# A minibinder against a PemK family protein

The starting design is a 75-residue minibinder that lays two helices against a PemK family protein from Actinomycetes.

Target: MREICLVRLDQTRPALVLTREAARGAMTKVTVAPITTTVKGLSSEVRVGPDNGLDHECAVALDNVVTVPVELLGRTIGFLKAEQEVELARALVLAYDLELPLLG

Starting design: GPAEEAARALARFLEGFARVLDRFLFRFHELLEIYRENRGTERGRRAARRLRRVRREMKETMAVFEEIFERLKAQ

The two are predicted to dock like this:
Amino acid sequence: MREICLVRLDQTRPALVLTREAARGAMTKVTVAPITTTVKGLSSEVRVGPDNGLDHECAVALDNVVTVPVELLGRTIGFLKAEQEVELARALVLAYDLELPLLG
Amino acid sequence: GPAEEAARALARFLEGFARVLDRFLFRFHELLEIYRENRGTERGRRAARRLRRVRREMKETMAVFEEIFERLKAQ
């Protein structure tokens, strides 16, 4: 299952690691989706919470996916559940359609 | 029992699904970097065409996976 780590962005915050752990270890960059306590209810969000190692109910913000140097990735605080992996795929398809409409 | 068998089948499906998703994400973001660095060039236009193909393949694959996922949940 995909891990949730602390990441040094504009400030240190939790983020979902979108690359696999083994692939992450082989790369100089990682792609992450920041996790926010401001749940907007968007289809591009994945709900996460205490069962994933977080203090509160939060949302993975897939409309804010960023790629950062691997050195900015901090400790692992939790993991997605199996059902949340399916939710992630749905949200990613929507986010990628919205992010890159001019490609098609 | 049937309930345990259904749960194991769903778990195996979700593990396979996660691997497929990881391969799509890796391929997509590799191409996206090339596209962003090469806008306005032939290399960039080739990357954009491949991005559209990968995105289309991902959407088609996710539709199939969602159908399988729903069948496994109904068991």
């Amino acid at each position: 299952m995909r891990e949730i780590c602390l990441v040094r962005l504009d400030q240190t915050r939790p983020a979902l690691v979108l690359t696999r752990e083994a692939a992450r270890g082989a790369m100089t960059k990682v792609t992450v989706a920041p996790i926010t306590t401001t749940v907007k209810g968007l289809s591009s969000e994945v709900r996460v919470g205490p069962d994933n190692g977080l203090d509160h109910e939060c949302a993975v913000a897939l409309d804010n996916v960023v790629t950062v140097p691997v050195e900015l990735l901090g400790r692992t605080i939790g993991f997605l559940k199996a059902e949340q992996e399916v939710e992630l795929a749905r949200a990613l398809v929507l986010a990628y359609d919205l992010e890159l409409p001019l490609l098609g | 029992g049937p309930a345990e068998e259904a749960a194991r089948a769903l778990a195996r499906f979700l593990e396979g699904f996660a691997r497929v998703l990881d391969r799509f994400l890796f391929r997509f973001h590799e191409l996206l970097e090339i596209y962003r660095e090469n806008r306005g060039t032939e290399r960039g236009r080739r990357a954009a065409r491949r991005l559209r193909r990968v995105r289309r393949e991902m959407k088609e694959t996710m539709a199939v996976f969602e159908e399988i996922f729903e069948r496994l949940k109904a068991q």

Binder Phe17, Leu21, Leu25 and Phe28 on helix 1, with Met58, Met62 and Phe69 on helix 2, cover a largely hydrophobic target surface that includes Val86, Ala89, Leu92, Val93 and Tyr96. Salt bridges surround this core. Every structure and binding outcome here is computed; none comes from measurement.

## Round 1: L51F and R55K

Problem: Keep, cut or indifferent on L51F with R55K?

Solution: Cut; predicted binding worsens. Binder Leu51 rests on target Leu103, while binder Arg55 bonds to target Asp97 and the Leu100 backbone. The variant cannot be placed reliably, leaving the cause unclear.

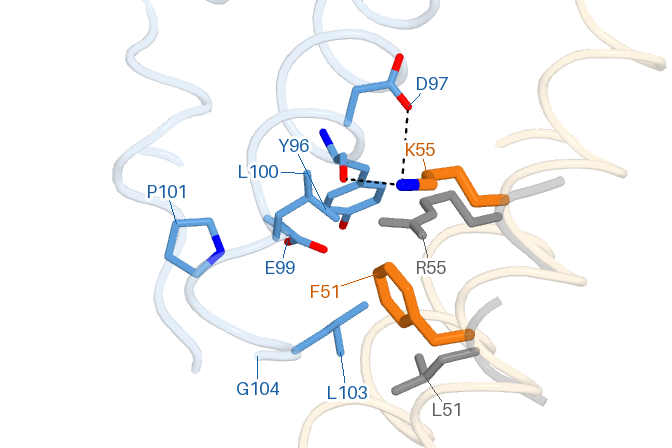
L51F and R55K near target Asp97, Leu100 and Leu103, with old side chains gray, new ones orange and target residues blue. Throughout, dashed lines are the polar contacts of just the one model drawn; the description keeps to bonds found in a majority of the models.

## Round 2: F69Y and E70D

Problem: What is the predicted effect of F69Y with E70D?

Solution: Improvement. Binder Tyr69 keeps phenylalanine's contact with target Val86, while the shorter Asp70 gives up a marginal contact with target Arg90. Binder Arg55 gains a hydrogen bond to target Asp97's backbone, which may help. Both edits enter the current lead.

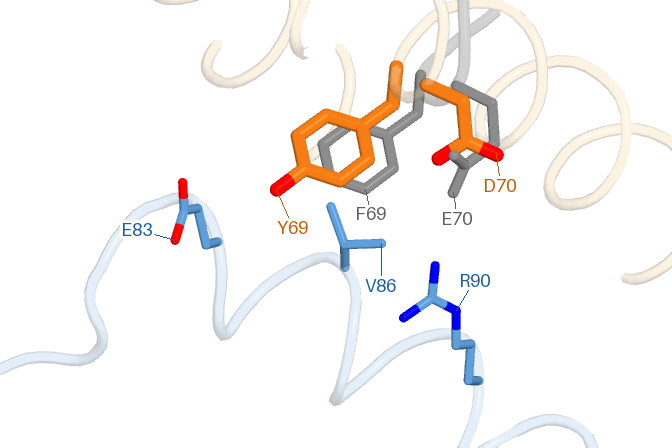
F69Y and E70D near target Val86 and Arg90.

## Round 3: R55Y and Y69M

Problem: How does R55Y with Y69M compare with the current lead?

Solution: It is predicted to bind far worse. R55Y removes the charge pairing with target Asp97, and Y69M removes the ring against target Val86. No dependable pose shows which matters.

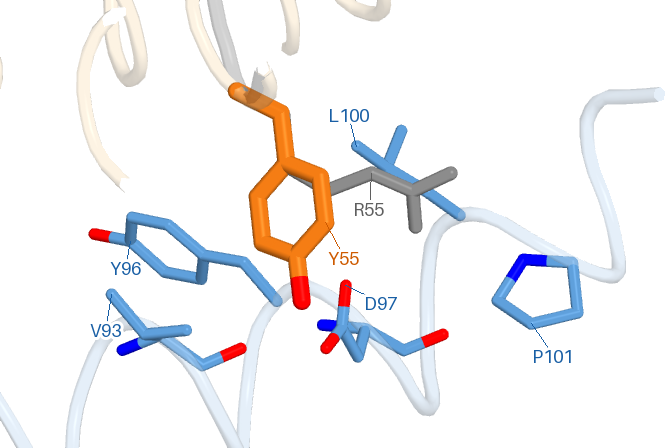
R55Y, overlaid on the earlier pose, near target Asp97 and Leu100.

## Round 4: F28L and E66W

Problem: If I introduce F28L and E66W, does binding go down?

Solution: Yes, predicted binding drops. F28L shrinks a side chain covering target Tyr96 and Leu100, and E66W removes the acid paired with target Arg90. Losing that bridge may hurt, but the variant's placement is uncertain.

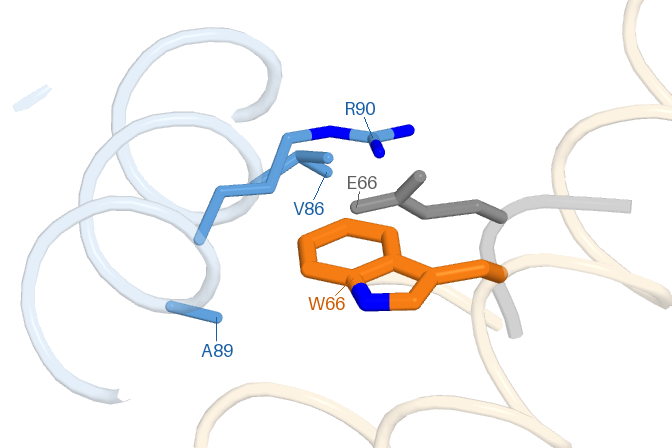
E66W near target Val86 and Arg90.

## Round 5: F28I and Y69D

Problem: What is your call on F28I with Y69D?

Solution: Cut; predicted binding worsens sharply. F28I removes the ring against target Tyr96 and Leu100, while Y69D brings charge toward hydrophobic target Val86. That mismatch could be costly, though no reliable structure confirms it.

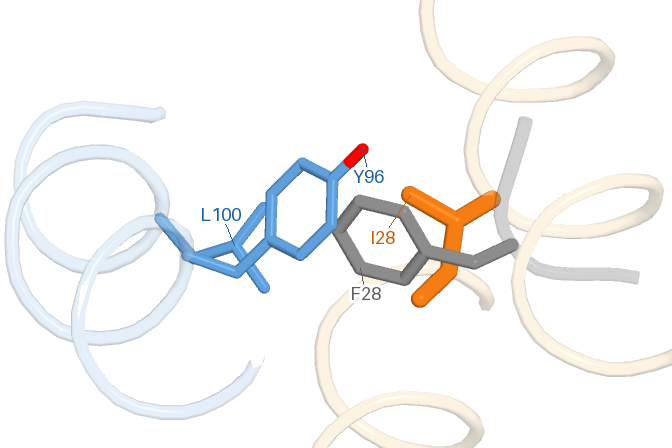
F28I near target Tyr96 and Leu100.

## Round 6: E30R and R55A

Problem: Which word describes the modelled effect of E30R with R55A?

Solution: Improvement. E30R turns an unengaged acid into a base that brushes target Glu21, plausibly a better charge match. A55 in the binder cannot bridge to target Asp97, but binder Arg52 gains hydrogen bonds to the target backbone at Leu100 and Leu103. Both edits carry forward.

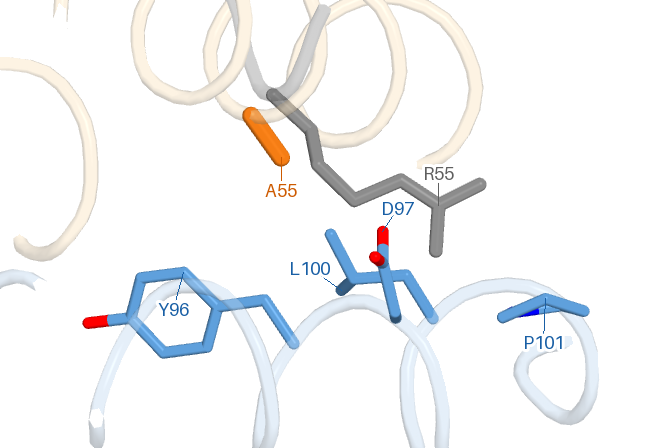
R55A near target Asp97 and Leu100.

## Round 7: L21G and Y35I

Problem: Following L21G and Y35I, how does the binder compare?

Solution: It is expected to bind far worse. Glycine removes the side chain against target Leu88 and Ala89 and may loosen helix 1. Y35I removes a ring on target Leu103 and a hydroxyl bonded to Gly104. The new arrangement is unresolved.

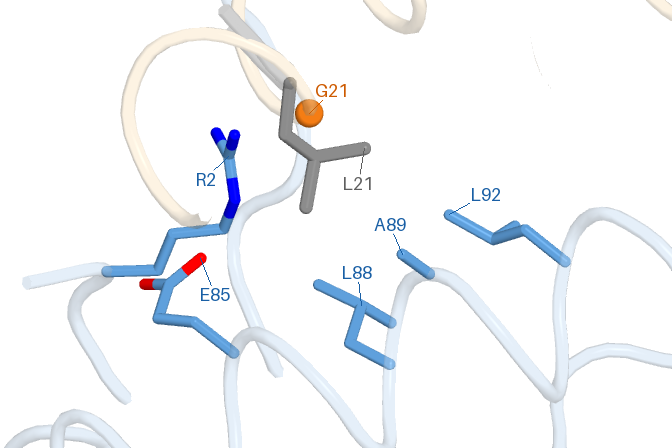
L21G, overlaid on the earlier pose, near target Leu88 and Ala89.

## Round 8: L21E and M58V

Problem: Do L21E and M58V lower binding?

Solution: Yes, predicted binding drops steeply. L21E would press charge against target Leu88 and Ala89, and M58V shortens the reach toward target Leu92 and Val93. Either could disrupt the core, although no trustworthy pose emerges.

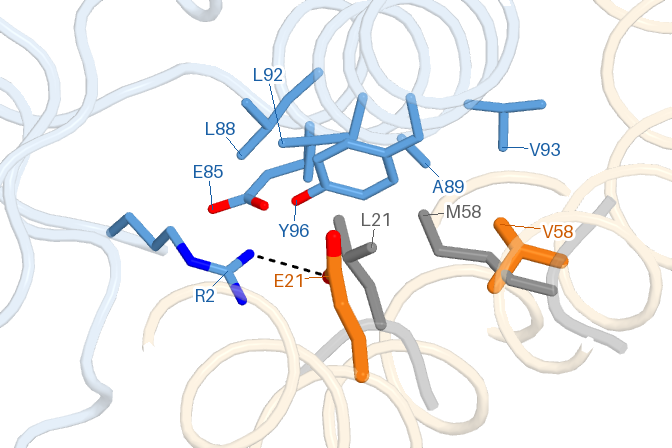
L21E and M58V near target Leu88, Ala89, Leu92 and Val93.

## Round 9: R36E and R45E

Problem: Keep, cut or indifferent on R36E with R45E?

Solution: Cut; computed binding worsens. The arginines only graze target Thr67 and Gly104, and the glutamates make no lasting contact. The cost may be indirect, since binder Arg52 loses both bonds to the target backbone.

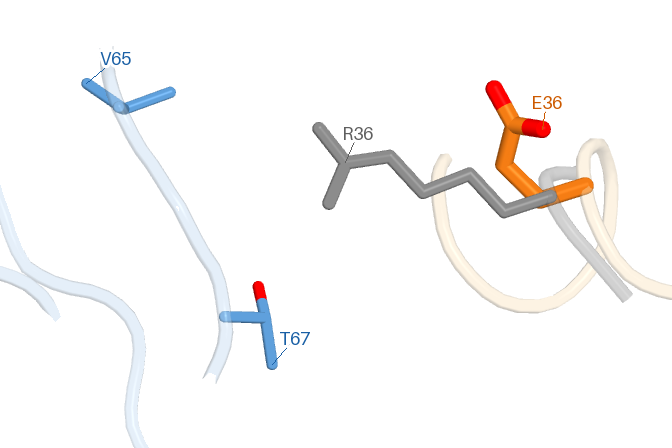
R36E near target Val65 and Thr67.

## Round 10: Y35F and Y69I

Problem: What is predicted for Y35F with Y69I?

Solution: Decline. Packing against target Leu103 and Val86 survives, but binder Phe35 lacks the hydroxyl that bonds to target Gly104. Binder Arg52 also loses its bonds to the target backbone, suggesting a looser hold on the target's tail.

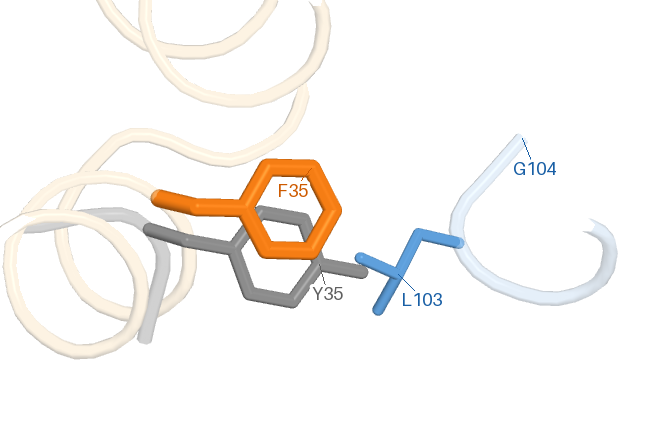
Y35F near target Leu103 and Gly104.

## Round 11: L25F and Y35F

Problem: How does L25F with Y35F fare against the current lead?

Solution: It binds far worse in the model. Binder Phe25 spreads beyond target Leu92 to Leu18, Thr19, Thr31 and Tyr96, yet binder Phe17 and Ala18 lose contacts, perhaps because the ring shifts helix 1. Y35F again forfeits the bond to target Gly104.

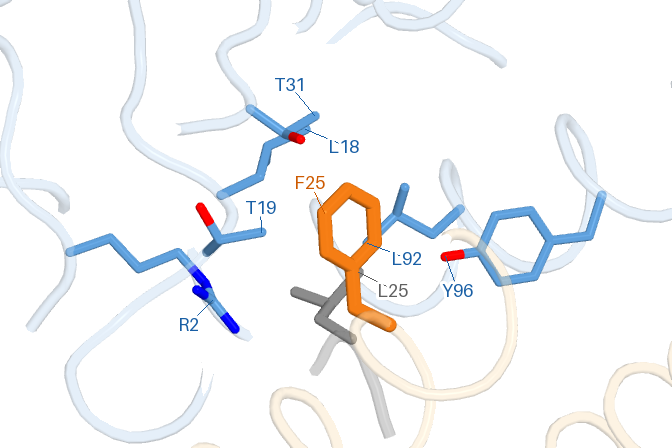
L25F near target Leu18, Leu92 and Tyr96.

## Round 12: E15A and M62F

Problem: Does binding fall with E15A and M62F?

Solution: Yes, predicted binding falls greatly. Binder Glu15 hardly reaches target Met1, whereas binder Met62 sits against target Ala89. A rigid ring may crowd that spot, but without a credible pose this remains conjecture.

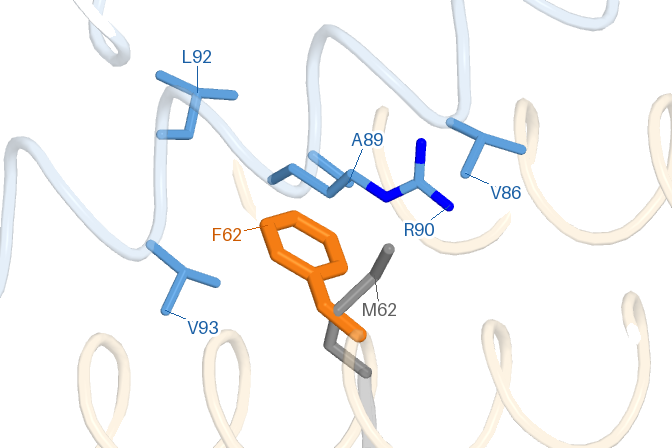
M62F, overlaid on the earlier pose, near target Ala89.

## Round 13: H29R and E66D

Problem: What is your call on H29R with E66D?

Solution: Cut; modelled binding worsens markedly. Binder Arg29 reaches target Met27 but loses histidine's hydrogen bond to target Tyr96. Binder Asp66 keeps the bridge to target Arg90 without glutamate's packing. Either loss could contribute.

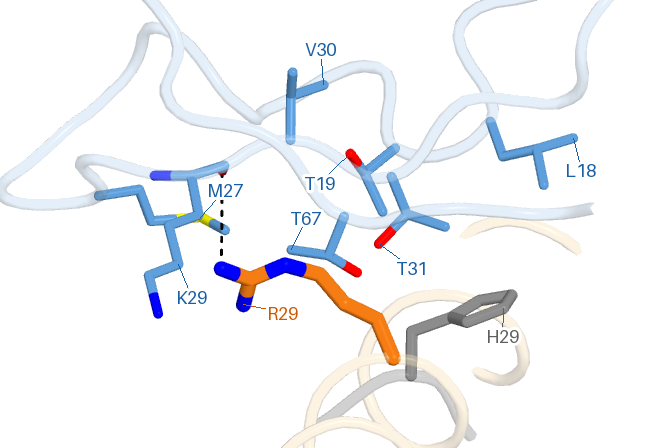
H29R near target Thr19, Met27 and Thr31.

## Round 14: D22L and E66W

Problem: Which word sums up the prediction for D22L with E66W?

Solution: Decline, and a large one. Hydrophobic side chains replace the acids paired with target Arg2 and Arg90, probably leaving those charges unmatched. The variant finds no convincing placement.

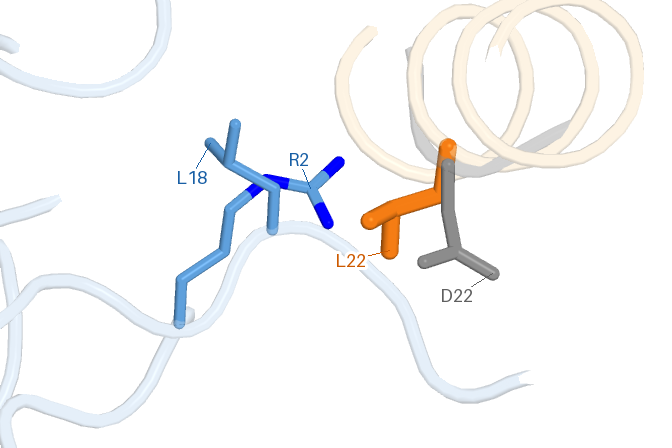
D22L, overlaid on the earlier pose, near target Arg2 and Leu18.

## Round 15: F26I and F65L

Problem: Following F26I and F65L, how does the binder compare?

Solution: It is predicted to bind far better. Binder Phe26 only skims target Thr19 and Arg20, whereas isoleucine settles against Thr19, Ala23 and Arg24. Binder Asp22 gains a bridge to target Arg20, suggesting a closer fit. Binder position 65 makes no steady contact either way but could act internally. Both edits stay.

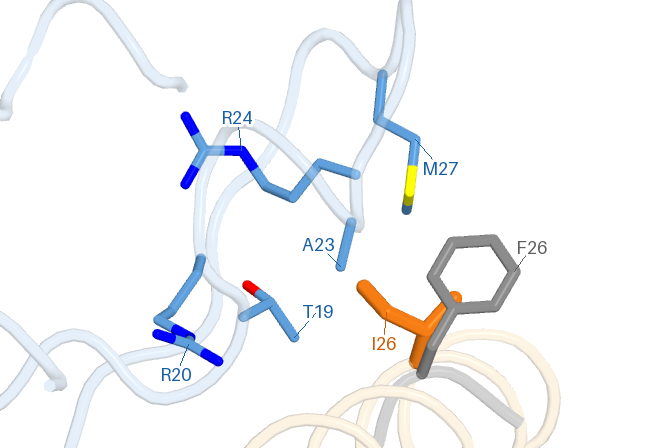
F26I near target Thr19, Ala23 and Arg24.

## Round 16: E33S and K59V

Problem: If I introduce E33S and K59V, does binding go down?

Solution: Yes, computed binding drops sharply. E33S loses a salt bridge to target Lys29, and K59V loses one to target Asp97 while still touching Val93. Added packing elsewhere apparently cannot compensate.

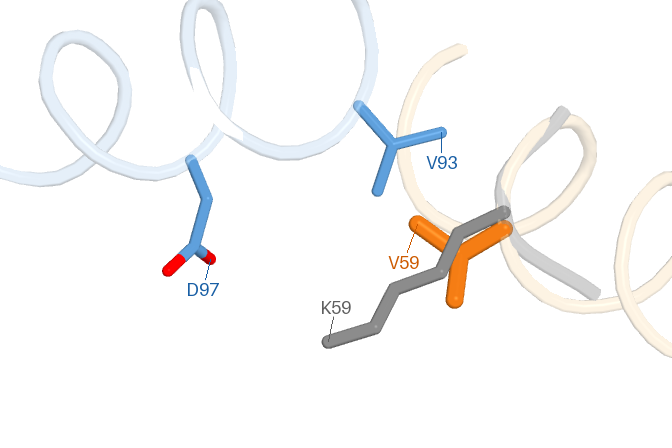
K59V near target Val93 and Asp97.

## Round 17: F28I and L32R

Problem: Keep, cut or indifferent on F28I with L32R?

Solution: Keep; predicted binding improves. Binder Ile28 still touches target Tyr96 but releases Leu100. Binder Arg32 replaces an unengaged leucine, pairing with target Glu99 and hydrogen-bonding to the Val65 backbone. F28I's acceptance here casts suspicion on Y69D in round 5, though the backgrounds differ.

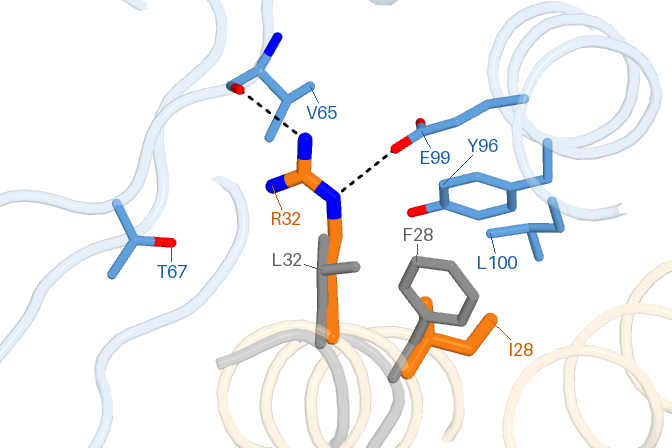
F28I and L32R near target Val65, Tyr96 and Glu99.

## The final design

The best design carries F26I, F28I, E30R, L32R, R55A, F65L, F69Y and E70D, and is predicted to bind far better than the start.

Final design: GPAEEAARALARFLEGFARVLDRFLIRIHRLREIYRENRGTERGRRAARRLRRVAREMKETMAVLEEIYDRLKAQ

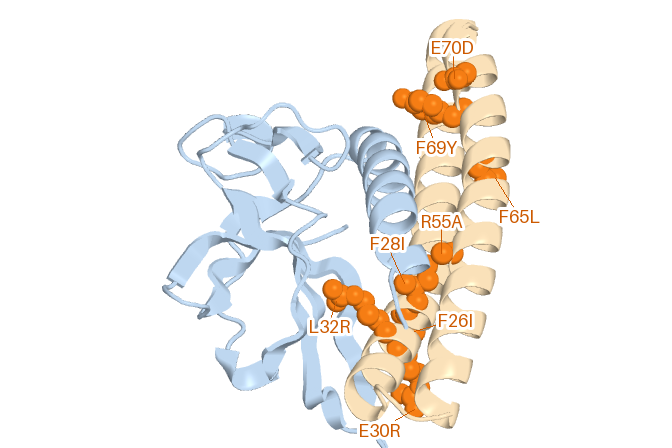
The final complex, with the target pale blue, the binder pale orange and changed side chains as orange spheres.

## What this target wants

Because the edits come in pairs, individual preferences are inferences. The predictions favor a hydrophobic core of binder Phe17, Leu21, Leu25, Ile28, Met58 and Met62, flanked by compact Ile26 and aromatic Tyr69.

Around it they favor complementary charges: binder Asp22, Arg30, Arg32, Lys59 and Glu66 face target Arg2, Glu21, Glu99, Asp97 and Arg90, respectively. They also favor hydrogen bonds from binder His29 to target Tyr96, and from binder Tyr35 and Arg52 to the target's tail, while alanine suffices at binder position 55.

On the binder, they disfavor glycine or charge at 21, bulky rings at 25 and 62, losing the hydroxyl at 35, and hydrophobic replacements for the charges at 22, 59 and 66.